Researcher: This site on a bacterial N-acetyltransferase domain-containing protein mixes greasy side chains with lysines and arginines, so a binder must bury the first kind without stranding the second.

The target: MHLEFKRLTQIKPADITALNNHPKVLQQMPLGSPDFDDGKSRNWAEEKDAQWEINGYGPWAFVIDDVFAGWGGLQKEGDDADLALVLHPDFWGTGKIICDEIIRHAFDEIHLTSITILLPLSRKVSRFITRYGFQPDGSVNYDGVDFRRFRLFSDHTDGHD

The starting nanobody, numbered sequentially along its chain: QVQLQESGGGLVQAGGSLRLSCAASGSIFNDNDVGWYRQAPGKQREFVAISVDGKTTYAGSVKGRFTISRDNAKNTVYLQMNSLEPEDTAVYYCNVELVFDEYWGQGTQVTVSA

Modeller: Every structure and binding change here is computed, not measured. At the start, the binder's CDR3 loop reaches the target's hydrophobic L85, L119 and W92, while binder acids meet the target's K124, R127 and R131.

Researcher: The first round makes D31S, V52I and D101L in the binder. D31 rests against target I97, V52 grazes target R131, and D101 has no steady partner. What happens to binding?

Modeller: It is predicted to fall sharply. No reliable pose emerges, so contacts cannot say which change is responsible. The start remains the running best.

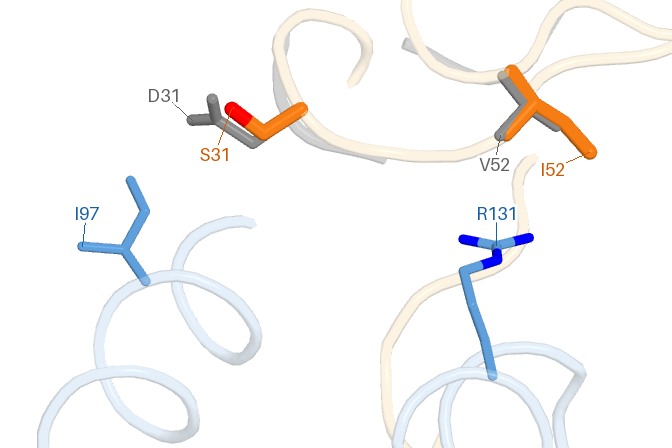
D31S and V52I near target I97 and R131, with old side chains gray, new ones orange and target residues blue. These views use one predicted model apiece and draw its polar contacts as dashes; a bond that most other predictions lack is treated as absent in the text.

Researcher: Next come S51Y and E97D. S51 has no steady contact, while E97 lies against target S126 and salt-bridges R127. Does this make a weaker binder?

Modeller: Yes, it is predicted to be weaker, and both are dropped. The placement is too uncertain to separate added bulk from a shortened acid.

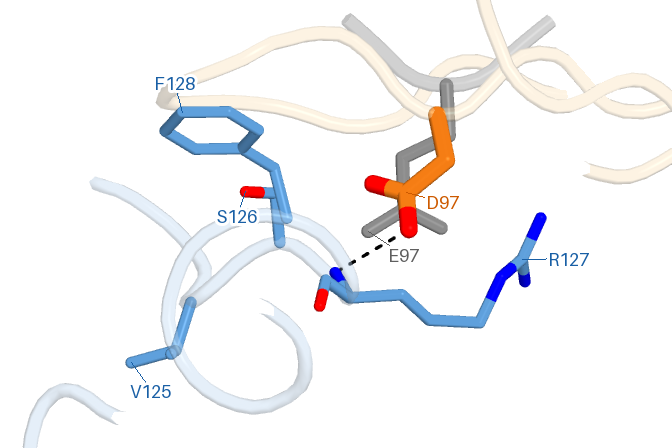
E97D beside target S126, R127 and F128.

Researcher: Now I28E, D33E, N95V and F100W. I28 brushes target G93, D33 pairs with target R127 and R131, N95 lacks a partner, and F100 nestles against target L85, L119 and I129. Is binding predicted to strengthen or weaken?

Modeller: To weaken greatly, with no dependable pose. Tryptophan may be too large for that pocket, though nothing isolates it.

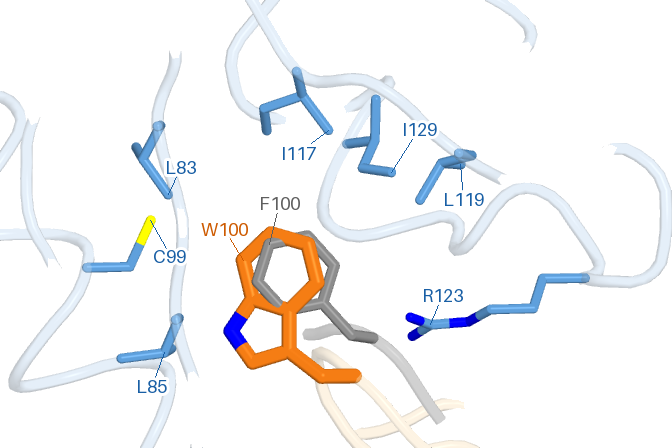
F100W among target L83, L85, I117 and L119.

Researcher: Take L98F, V99I, F100D and D101S. L98 touches target W92, V99 touches target G95, K96 and F128, F100 occupies its pocket, and D101 is free. Is binding left unchanged?

Modeller: No, predicted binding drops steeply. The binder cannot be placed reliably, but burying a carboxylate among leucines is a plausible cost.

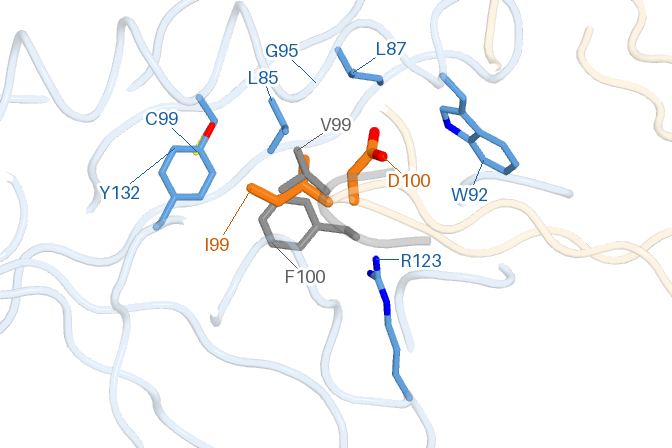
V99I and F100D near target L85, W92 and G95.

Researcher: D31Y, E97T and F100I alter the residues touching target I97, R127 and the leucine pocket, respectively. Do they cost us anything?

Modeller: Yes, a large loss is predicted, again without a trustworthy pose. Removing an acid and the pocket's aromatic ring could both contribute.

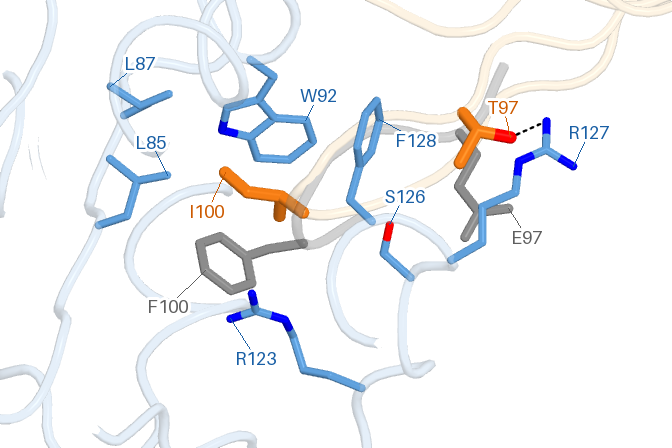
F100I and E97T near target L85, S126 and R127.

Researcher: Consider T57N, L98R, V99E and E102D. T57 has no steady contact, L98 and V99 cover target W92 and F128, and E102 pairs with target K124. Should I expect a boost?

Modeller: No, expect a steep decline, leaving the start as the running best. The pose is unresolved, though charging two hydrophobic contacts may be costly.

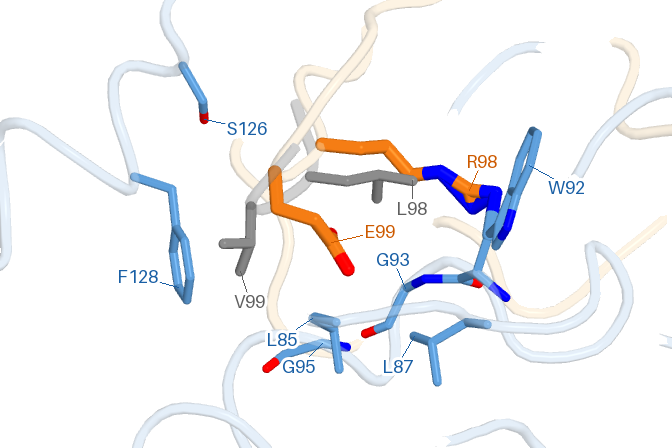
V99E and L98R near target W92, G95 and F128.

Researcher: What happens with just D31S and V52I, at the positions touching target I97 and R131?

Modeller: Predicted binding stays about the same, so neither is kept. S31 and I52 make only glancing contacts. This suggests D101L drove the first round's loss, at least in that combination.

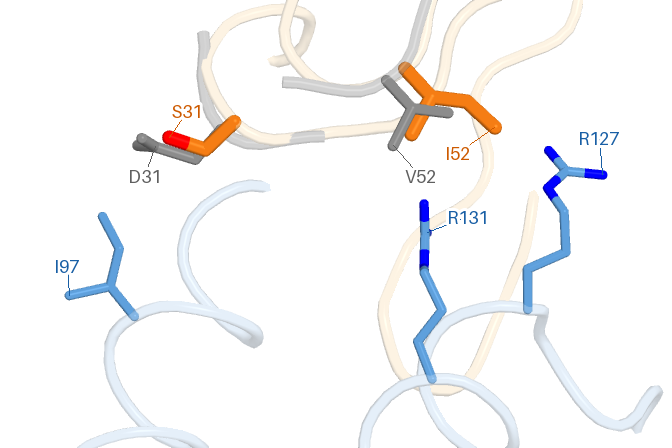
D31S and V52I near target I97, R127 and R131.

Researcher: Next are T57E, L98G and D101L. Of the old residues, only L98 has a steady contact, with target W92. Does this make a weaker binder?

Modeller: No, it is predicted to be stronger and becomes the running best. E57 salt-bridges target R127, L101 takes over target W92, and G98 only skims the surface. Binder I28 also settles against W92. Perhaps leucines at 98 and 101 compete for space, which would fit the first round, but the new salt bridge may matter too.

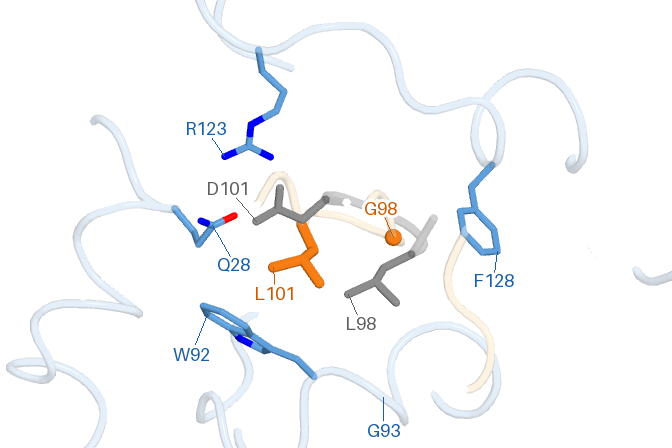
L98G and D101L near target W92 and F128.

Researcher: On that design come S27E, E97Q, F100W and L101M. S27 grazes target G93, E97 pairs with target K124 and R127, F100 contacts the target's strands, and L101 covers W92. Is binding predicted to strengthen or weaken?

Modeller: To weaken greatly, so none is kept. With no reliable pose, an oversized ring and a lost charge are only suspects.

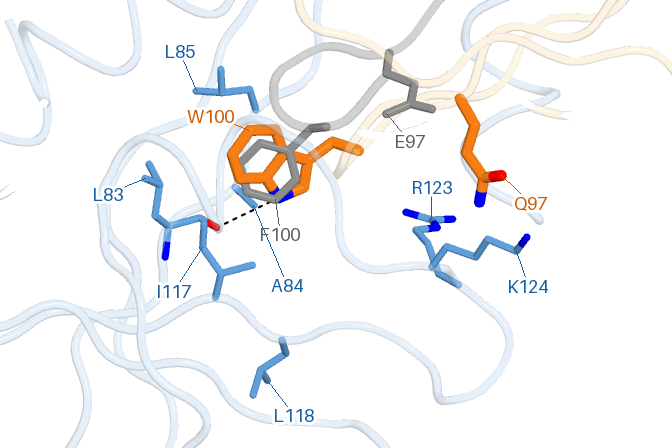
F100W and E97Q near target L83, L85, I117 and K124.

Researcher: Now I50D and V52D. I50 leans on target R127, and V52 brushes target R127 and R131. Is binding left unchanged?

Modeller: Yes, roughly unchanged in the prediction, and the running best stands. D50 pairs with R127 and D52 with both arginines, but binder E97 loses its bridge to R127. The acids may simply be competing for partners.

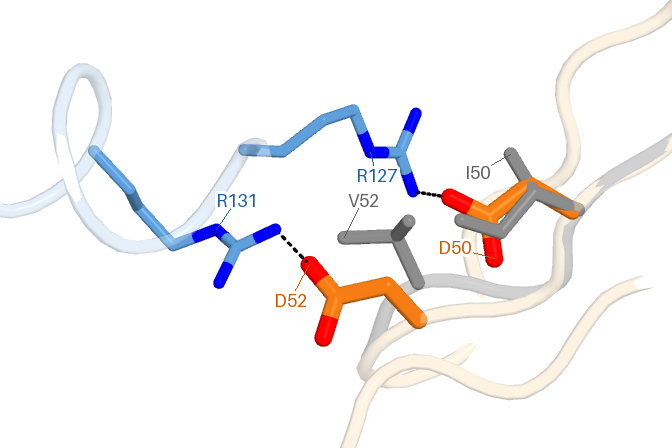
V52D and I50D beside target R127 and R131.

Researcher: What about D31S with E97D? D31 now only skims the target around K96, while E97 bridges target K124 and R127. Does that cost us anything?

Modeller: No, it gains predicted binding and becomes the running best. S31 still touches lightly, and D97 keeps only the K124 bridge, so the contacts don't explain the gain. E97D's earlier setback may reflect S51Y or the different background.

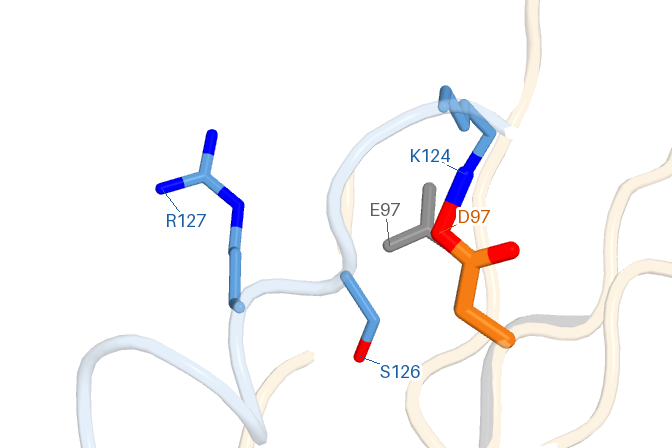
E97D beside target K124, S126 and R127.

Researcher: Then I50D, V52I, N95D and V99I. I50 and V52 sit by the target's arginines, N95 hydrogen-bonds to target K124, and V99 contacts target C99, F128 and Y132. Should I expect a boost?

Modeller: Yes, a boost is predicted, and all four carry forward. D50 salt-bridges target R127, and D95 target K124. I52 fits against target R127, F128 and R131, while I99 reaches target L85. Charge pairing and fuller packing probably help, though no change can be credited alone.

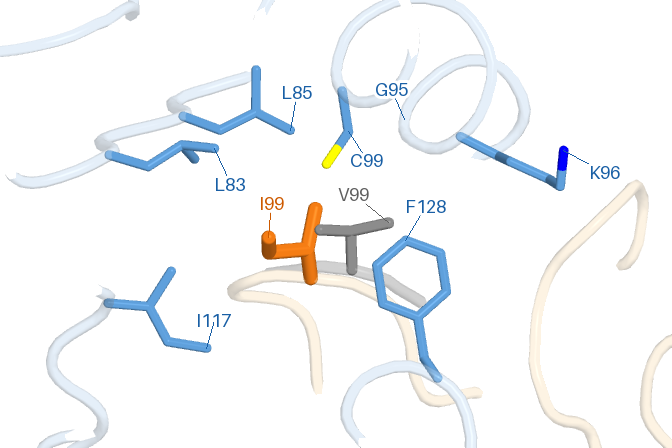
V99I among target L85, C99 and F128.

Researcher: Next, S51I, I99P and F100L. S51 grazes target R127, I99 touches target L85, C99 and F128, and F100 spans target L83, A84, L85, I117 and L119. What happens to binding?

Modeller: It is predicted to fall sharply, so the running best stays. I51 has no steady contact, P99 loses target L85, and L100 no longer reaches target I117 or L119. The pocket is probably underfilled, and proline may distort the loop.

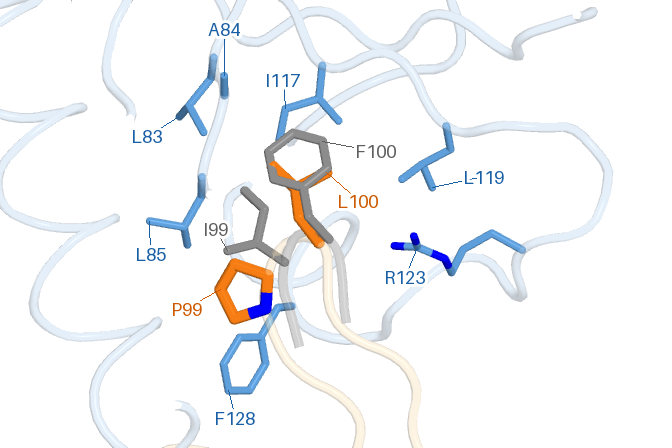
F100L and I99P near target L85, I117, L119 and F128.

Researcher: Take I52L, T56G, D95V and E102N. I52 contacts target R127, F128 and R131, and T56 brushes R127. D95 and E102 salt-bridge target K124 and R123, respectively. Does this make a weaker binder?

Modeller: Yes, far weaker by prediction, and the set is dropped. Both bridges vanish, although N102 keeps its backbone hydrogen bond to target Q28. L52 and G56 lose touch with R127. Removing two acids from this basic patch is a likely cause.

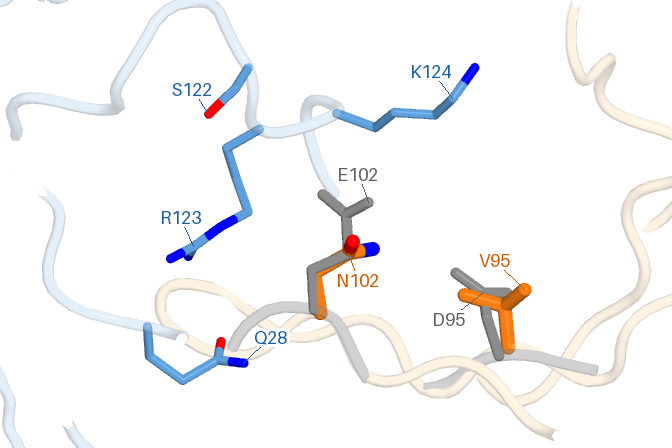
E102N and D95V near target Q28, R123 and K124.

Researcher: Now I52R, D95N, G98I and I99V. I52 lies against the target's arginines, D95 pairs with target K124, G98 skims target F128, and I99 sits against target L85, C99 and F128. Is binding predicted to strengthen or weaken?

Modeller: To weaken greatly, and the pose shifts. R52 puts positive charge beside target R131, and N95 trades the salt bridge for a hydrogen bond to target R127. I98 moves onto target W92, while V99 keeps similar packing. Repulsion, lost charge pairing and crowding near binder L101 could all contribute.

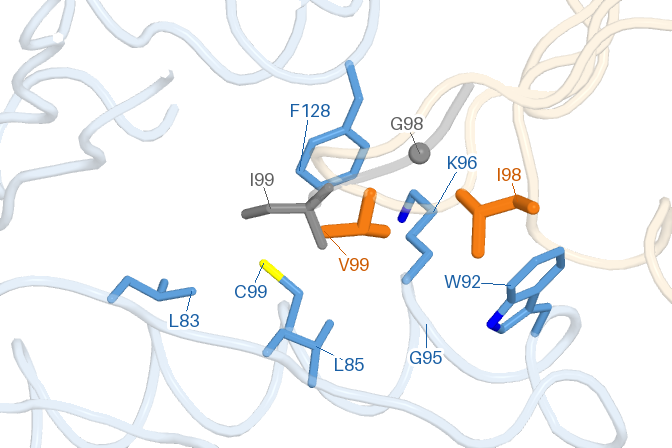
I99V and G98I near target L85, W92 and F128.

Researcher: Which design is best overall?

Modeller: The one carrying D31S, I50D, V52I, T57E, N95D, E97D, L98G, V99I and D101L. It is predicted to bind far better than the start, with a confidently modelled interface.

Its sequence: QVQLQESGGGLVQAGGSLRLSCAASGSIFNSNDVGWYRQAPGKQREFVADSIDGKTEYAGSVKGRFTISRDNAKNTVYLQMNSLEPEDTAVYYCDVDGIFLEYWGQGTQVTVSA

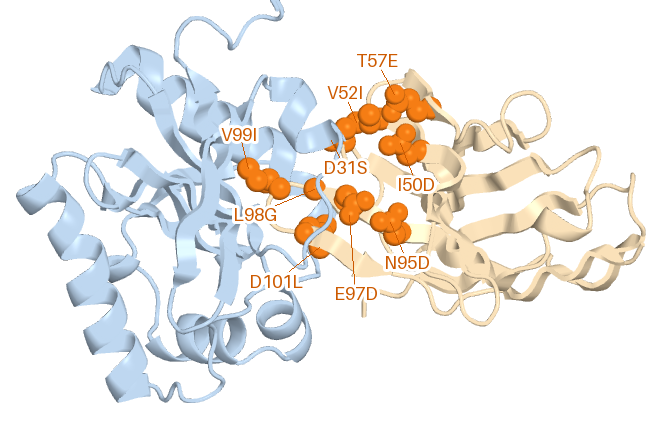
The final complex, with the target pale blue, the binder pale orange and side chains that differ from the start as orange spheres.

Researcher: So what does this target want from a binder?

Modeller: The predictions favor a hydrophobic CDR3 tip: F100 in the pocket on the target's strands, I99 against target L85 and F128, and L101 on target W92, with glycine at binder position 98. Nearby, binder I52 lies across target F128 and the arginines.

Around that core they favor acids: D95 and D97 for target K124, D50 and E57 for target R127, and E102 for target R123. Extra salt bridges alone do not guarantee a predicted gain.

They disfavor replacing F100, putting charge or proline in the hydrophobic tip, having bulky residues at both 98 and 101, placing a positive charge beside target R131, and removing the acids facing target R123 and K124. These changes all came in groups, so each preference is an inference.